Researcher: The target is NADH-quinone oxidoreductase from the FCB group: MIDGIKEQKDPNFYIDDIKERFGEKILDTAHPRQSRIYILVDKKDAPEIVKYIFYEYAGRHSISSGVDTPDGVEILYHMALDNQRDIFINVKTLVPREDFRIESIGKDIPAFEWIEREIHELFGVEFVGHPDIRHLLLADDWPEGKYPMRKDFRKDF

The starting minibinder is: GYEEKMAALMKKFDREAEKLKNGEGSLQEFEYVIDDMAEVALRESDHPREVMRDIMRKEAEVRR

Predicted starting complex, target first:
Amino acid sequence: MIDGIKEQKDPNFYIDDIKERFGEKILDTAHPRQSRIYILVDKKDAPEIVKYIFYEYAGRHSISSGVDTPDGVEILYHMALDNQRDIFINVKTLVPREDFRIESIGKDIPAFEWIEREIHELFGVEFVGHPDIRHLLLADDWPEGKYPMRKDFRKDF
Amino acid sequence: GYEEKMAALMKKFDREAEKLKNGEGSLQEFEYVIDDMAEVALRESDHPREVMRDIMRKEAEVRR
Repeated sequence: MIDGIKEQKDPNFYIDDIKERFGEKILDTAHPRQSRIYILVDKKDAPEIVKYIFYEYAGRHSISSGVDTPDGVEILYHMALDNQRDIFINVKTLVPREDFRIESIGKDIPAFEWIEREIHELFGVEFVGHPDIRHLLLADDWPEGKYPMRKDFRKDF
Repeated sequence: GYEEKMAALMKKFDREAEKLKNGEGSLQEFEYVIDDMAEVALRESDHPREVMRDIMRKEAEVRR
């Protein structure tokens, strides 16, 4: 049954398409193995590119991760393509400590609301325009400015 | 199954974390293990957000 079988696309198909579409906004790419793509972008461009992957490649199943580094928090948007079984596109960006904000994707795509709240609560990144920035995981009386996954965290309360 | 895949990745996580603590590891290799766990969680877990949160907590402790 030919119509019921979808051929797996080469990861370079996605890299080439994204580079053509976004040009110099793509700072670097890698696919260290067949199924995993990394796309490095500036934080001002990450929301647009993540939304493109969400809508154009059906990257609707996603989670995000954060890592506190000396230069700021690195955010990685892990996006699984619904129609390409083993392909993941990881959009990576740095939110610099000097400007600790990034535009919310959750304001436009509800699927990102929870992840952005989680990263905000745990790392302190401000998601500009986020519709509901409540503590998702921490107690309601958790002190402001205390972010448990930052390197400088000390529980003194 | 999921449990077997995640258990194997947790062993890799522990090994790469120990290497980093001993000054012998590679941050890139450690981060790749984290991303492997995220991929498995995203595709196969009923609770990928909880899994990813737990992974991030463990990573933060290693990098502290």

Modeller: All structures and outcomes here come from comparing computer-predicted interfaces, not from measurements.

Researcher: What does D35E+A38L do? Binder Asp35 hydrogen-bonds to target Tyr38, and binder Ala38 rests against target His78.

Modeller: It is predicted to diminish binding, and no reliable pose emerges. The larger side chains may crowd helix 2's contact face, though neither is tested alone.

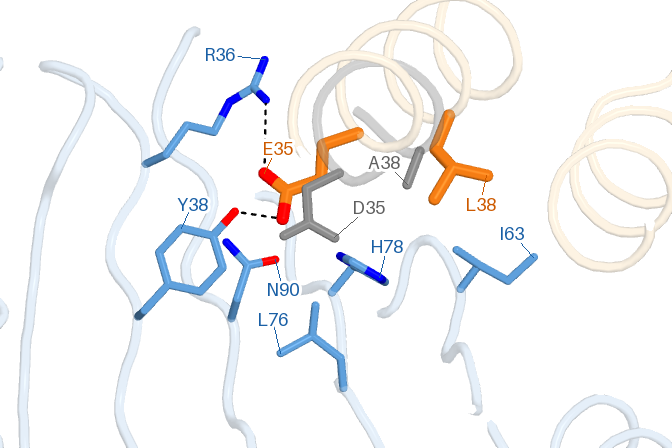
D35E+A38L near target Tyr38 and His78, with old side chains gray, new ones orange and target residues blue. Throughout, dashed lines are the polar contacts of just the one model drawn; the text follows the consensus of the predictions, so the two can differ.

Researcher: And D35S alone, at that same contact with target Tyr38?

Modeller: This is a far better predicted binder and becomes the template for further mutations. Ser35 hydrogen-bonds to both Tyr38 and Asn90 of the target, while helix 2 gains contacts with target Val67, Thr69 and Leu76. A small polar residue probably lets the helix settle closer.

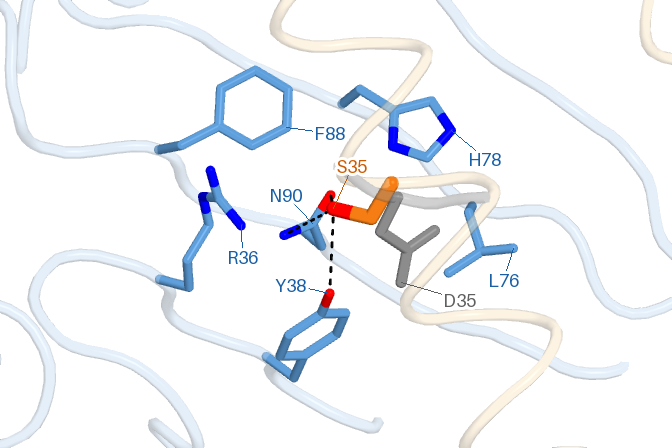
D35S beside target Tyr38 and Asn90.

Researcher: What about L27K+R49A? Leu27 touches target Thr69, and Arg49 lies against target Ile63 and Trp114.

Modeller: Predicted binding is about unchanged, so the template stays. Lys27 adds a salt bridge to target Glu74, while Ala49 keeps only target Trp114. A gain and a loss may cancel.

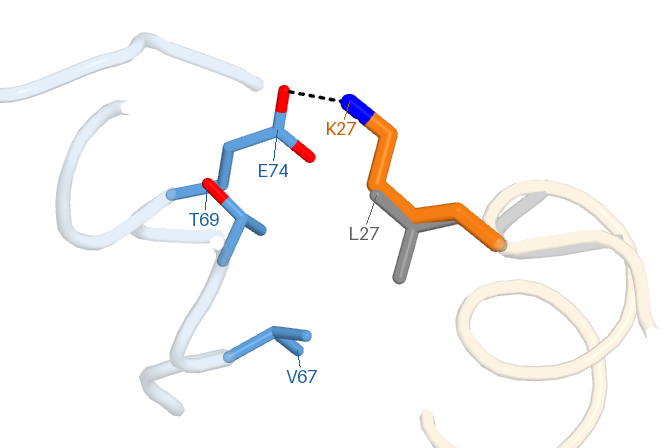
L27K near target Thr69 and Glu74.

Researcher: How does K12I+I34L+L42A fare? Lys12 has no stable contact, Ile34 grazes target Ser65 and His78, and Leu42 nestles among target His61, Ser62, Ile63, His78 and Phe88.

Modeller: It greatly underperforms in silico. Ala42 only brushes target His61 and Ile63, Leu34 makes light contact, and Ile12 has no partner. Emptying the Leu42 pocket is a likely cause, though not isolated.

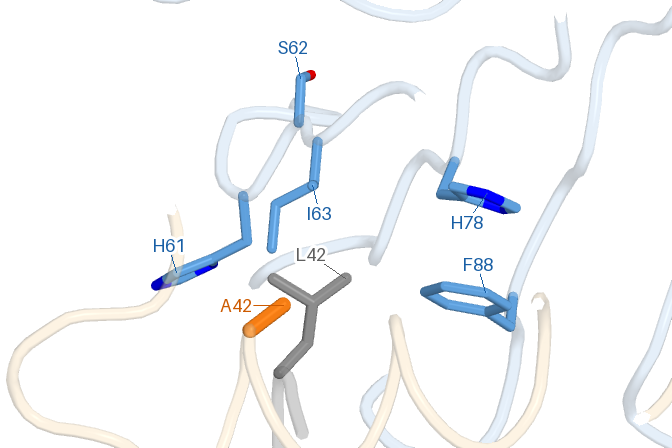
L42A amid target His61, Ile63, His78 and Phe88.

Researcher: In helix 3, Glu59 touches target Val67 and Ala60 has no regular partner. What comes of E59Q+A60V?

Modeller: The pair is predicted to boost binding and joins the template. Gln59 hydrogen-bonds to the backbone of target Gly66 and Asp68, and both new residues meet target Phe123. An amide can donate hydrogen bonds where a carboxylate cannot, and valine adds nonpolar surface, so either could contribute.

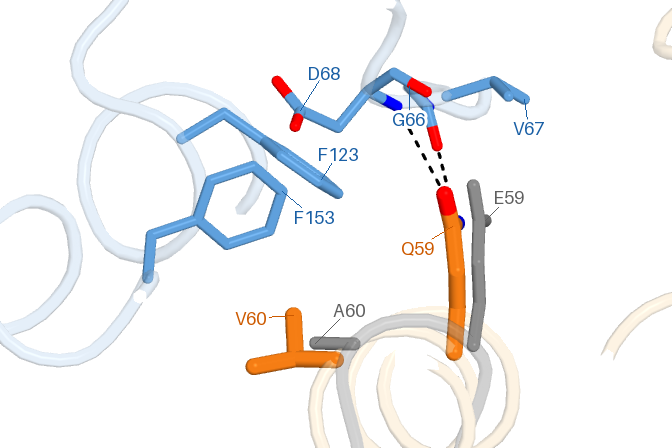
E59Q+A60V near target Gly66, Asp68 and Phe123.

Researcher: And A38I+E50Q+Q59L? Ala38 sits against target His78, Glu50 skims target Trp114, and Gln59 makes those backbone bonds.

Modeller: That mutant is far less likely to bind, by the model. Ile38 still meets target His78, Gln50 has no lasting contact, and Leu59 loses the hydrogen bonds. Binder Ser35 also trades its bond to target Asn90 for one to target Tyr38. Both crowding and lost bonds may matter.

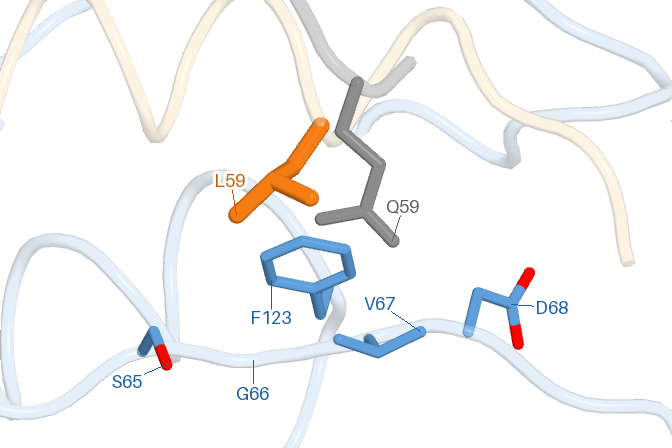
Q59L beside target Gly66, Val67 and Asp68.

Researcher: What of S45A+E50L? Ser45 lies in a loop without a target partner, and Glu50 just reaches target Trp114.

Modeller: It performs about like the template in silico and is not kept. Leu50 leans on target Trp114, while Ala45 stays unengaged. The added contact apparently counts for little.

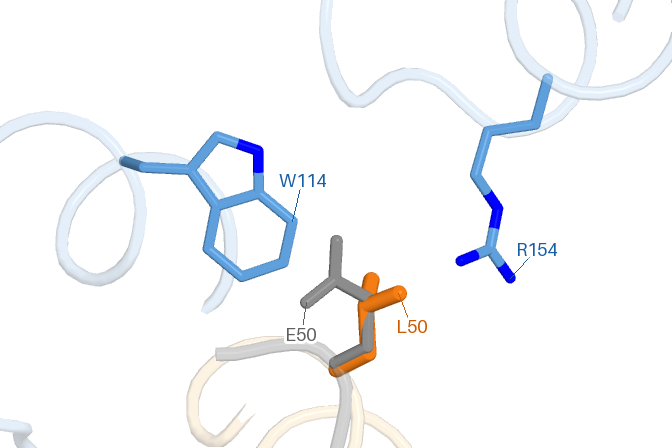
E50L near target Trp114.

Researcher: How about A38I+R57E+Q59N? The old residues contact, respectively, target His78, Leu122, and the Gly66 and Asp68 backbone along with Phe123.

Modeller: It is a far poorer predicted binder. The pose shifts, and helix 2 loses target Val67 and Thr69. Ile38 retains target His78, Glu57 moves to target Met149, and Asn59 merely grazes target Val67. Asparagine may be too short for the backbone bonds, but the three effects cannot be separated.

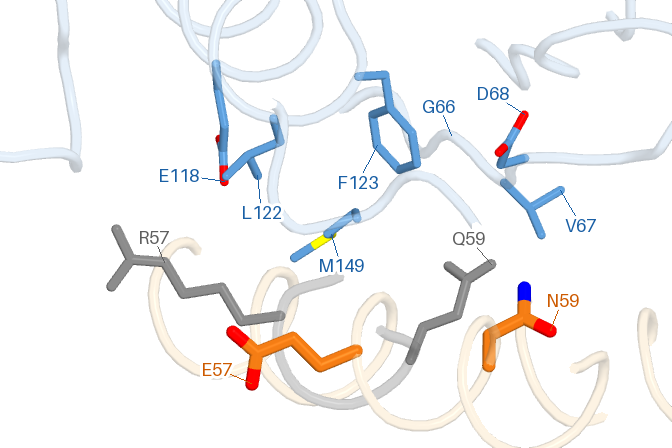
R57E+Q59N with target Gly66, Asp68, Leu122 and Met149.

Researcher: What happens with L27I+R49F+K58Y? Leu27 meets target Thr69, Arg49 meets target Ile63 and Trp114, and Lys58 has no consistent contact.

Modeller: It outperforms the template in silico and replaces it. Phe49 keeps both partners and adds target Ile115, Ile27 stays on target Thr69, and Tyr58 remains unengaged. An aromatic ring plausibly suits that hydrophobic patch better than arginine, although the gain belongs to the set.

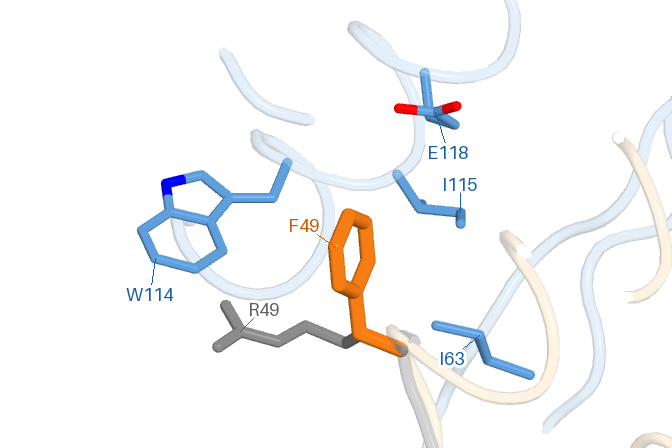
R49F against target Ile63, Trp114 and Ile115.

Researcher: Arg64, at the binder's end, has no stable target contact. What does R64D do?

Modeller: By the model, it is about as likely to bind, and the template stands. Asp64 finds no partner either, which may be why reversing the charge matters little.

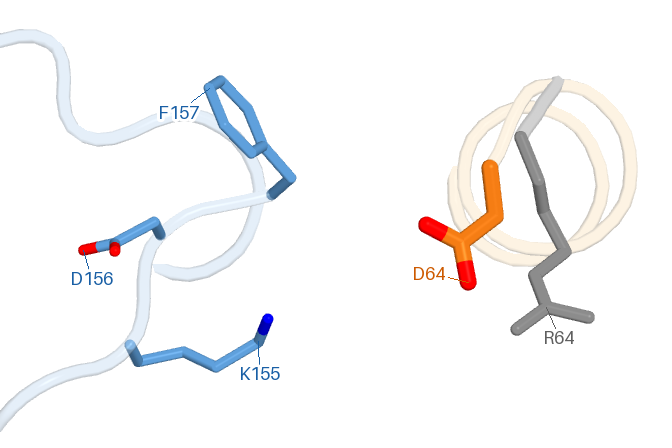
R64D with target Lys155, Asp156 and Phe157.

Researcher: And A38I by itself, where alanine lies against target His78?

Modeller: It is predicted to diminish binding sharply. Ile38 keeps that contact, but the binder shifts and its Leu42 loses target His61 and Ser62. There seems to be room only for a small residue, consistent with every earlier mutant that enlarged this position.

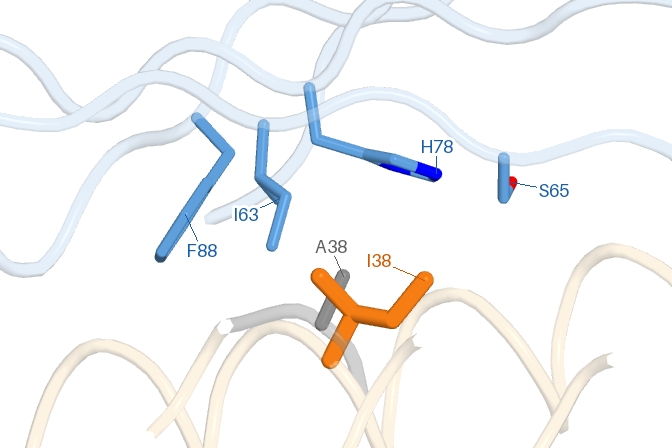
A38I beside target His78 and Phe88.

Researcher: What about Y32I+Y58W+R64Q? Tyr32 rests on target Pro32 and Tyr38, while the other two lack regular partners.

Modeller: This one underperforms badly in silico. In a shifted pose, Ile32 meets target Arg33 and Arg36, Trp58 reaches target Phe157, and Gln64 stays free. Helix 2 loses target Val67 and Thr69. Removing the tyrosine may unseat it, though the new tryptophan contact could also contribute.

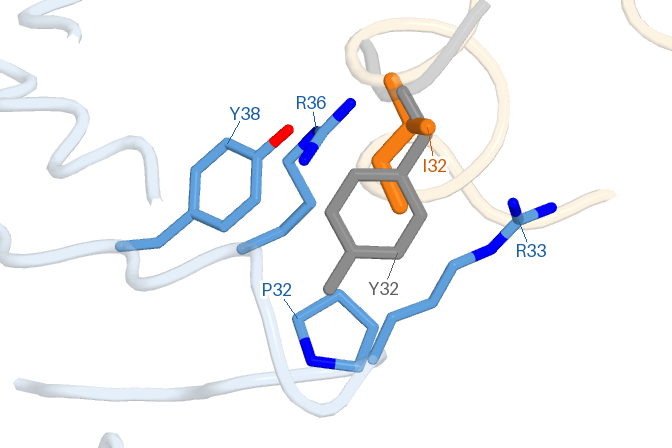
Y32I near target Pro32, Arg33, Arg36 and Tyr38, with the old binder laid onto the new pose.

Researcher: Binder Asp36 forms salt bridges with target Arg33 and Arg36. How does D36E compare?

Modeller: It is much less likely to bind, by the model, and cannot be placed with confidence. Since the charge is unchanged, the bridges probably depend on aspartate's shorter reach.

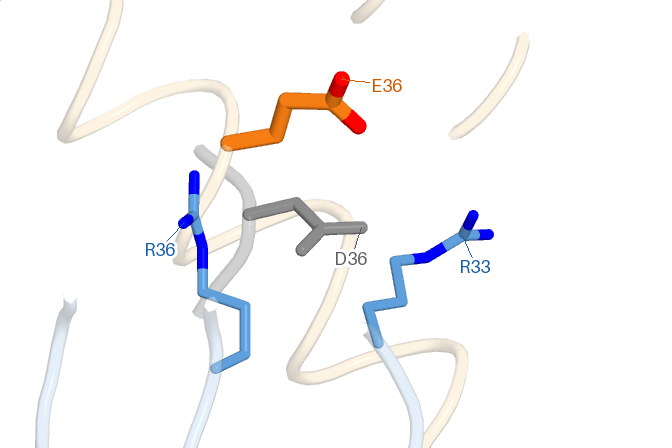
D36E beside target Arg33 and Arg36.

Researcher: And Y32F, at the ring touching target Pro32 and Tyr38?

Modeller: The result is a much poorer predicted binder with no dependable pose. Only the hydroxyl is removed, so it appears important, but the contacts do not explain why.

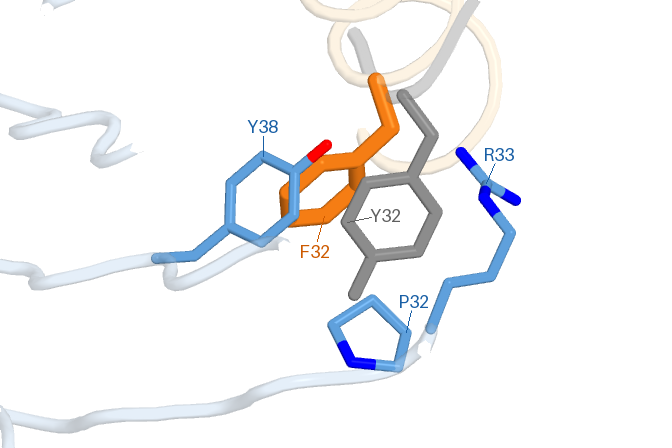
Y32F near target Pro32 and Tyr38, with the mutant laid onto the template's pose.

Researcher: Binder Ile34 lightly brushes target Ser65, Val67 and His78. What follows from I34A?

Modeller: The mutation is predicted to diminish binding greatly, leaving the placement uncertain. Such light contacts do not account for that. Isoleucine's shape may support the binder's own fold.

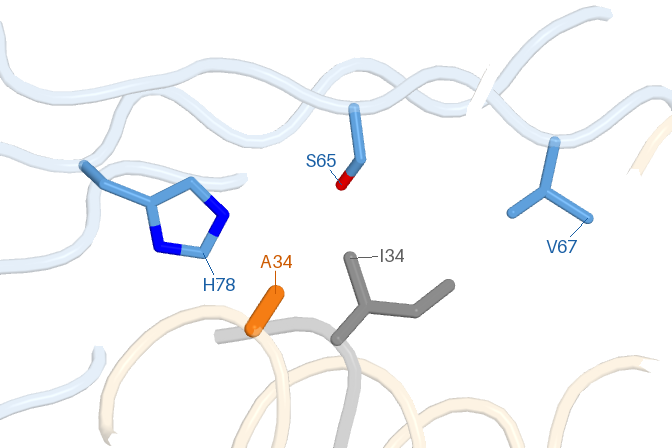
I34A near target Ser65, Val67 and His78.

Researcher: What about F30D+I34E+E61L? Phe30 lies on target Val67, Ile34 makes those light contacts, and Glu61 has no lasting partner.

Modeller: It underperforms heavily in silico, with no trustworthy pose. Replacing two hydrophobic residues with acids probably disrupts packing, though no single mutation can be blamed.

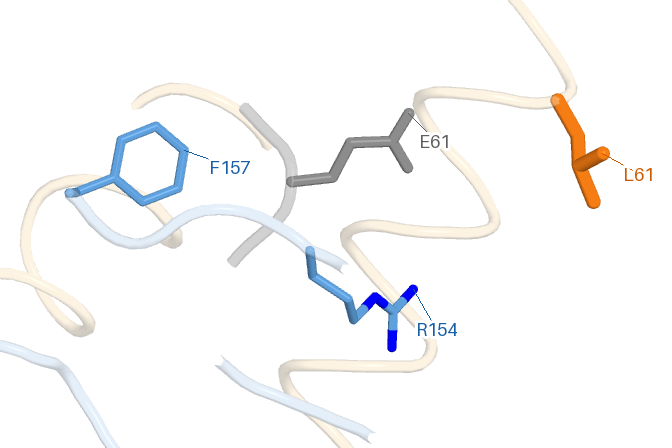
E61L near target Arg154 and Phe157, with the mutant laid onto the template's pose.

Researcher: Which design comes out best overall?

Modeller: The template carrying L27I+D35S+R49F+K58Y+E59Q+A60V, a far better predicted binder than the start, with a confidently modelled interface: GYEEKMAALMKKFDREAEKLKNGEGSIQEFEYVISDMAEVALRESDHPFEVMRDIMRYQVEVRR

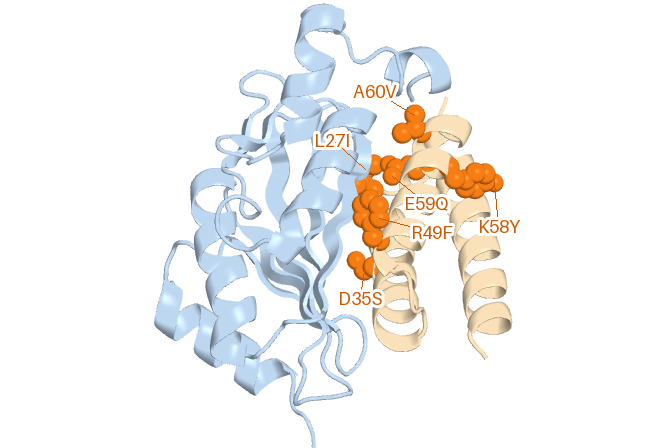
The final complex, with the target pale blue, the binder pale orange and side chains that differ from the start as orange spheres.

Researcher: What does this target want from a binder?

Modeller: On binder helix 2, the predictions favor small residues at the center: Ser35 bonding to target Asn90, and Ala38 against target His78. Around them, they favor Tyr32 on target Pro32 and Tyr38, Asp36 pairing with target Arg33 and Arg36, isoleucine at 34, and probably Leu42 filling the pocket by target Ile63 and Phe88.

On helix 3, where the evidence comes from combined mutations, they favor Phe49 by target Trp114 and Ile115, Val60 on target Phe123, and Gln59 bonding to the target backbone. They argue against bulk at binder position 38, shrinking 34 or 42, and acids at 30 and 34 together. Even the conservative swaps D36E and Y32F are strongly disfavored.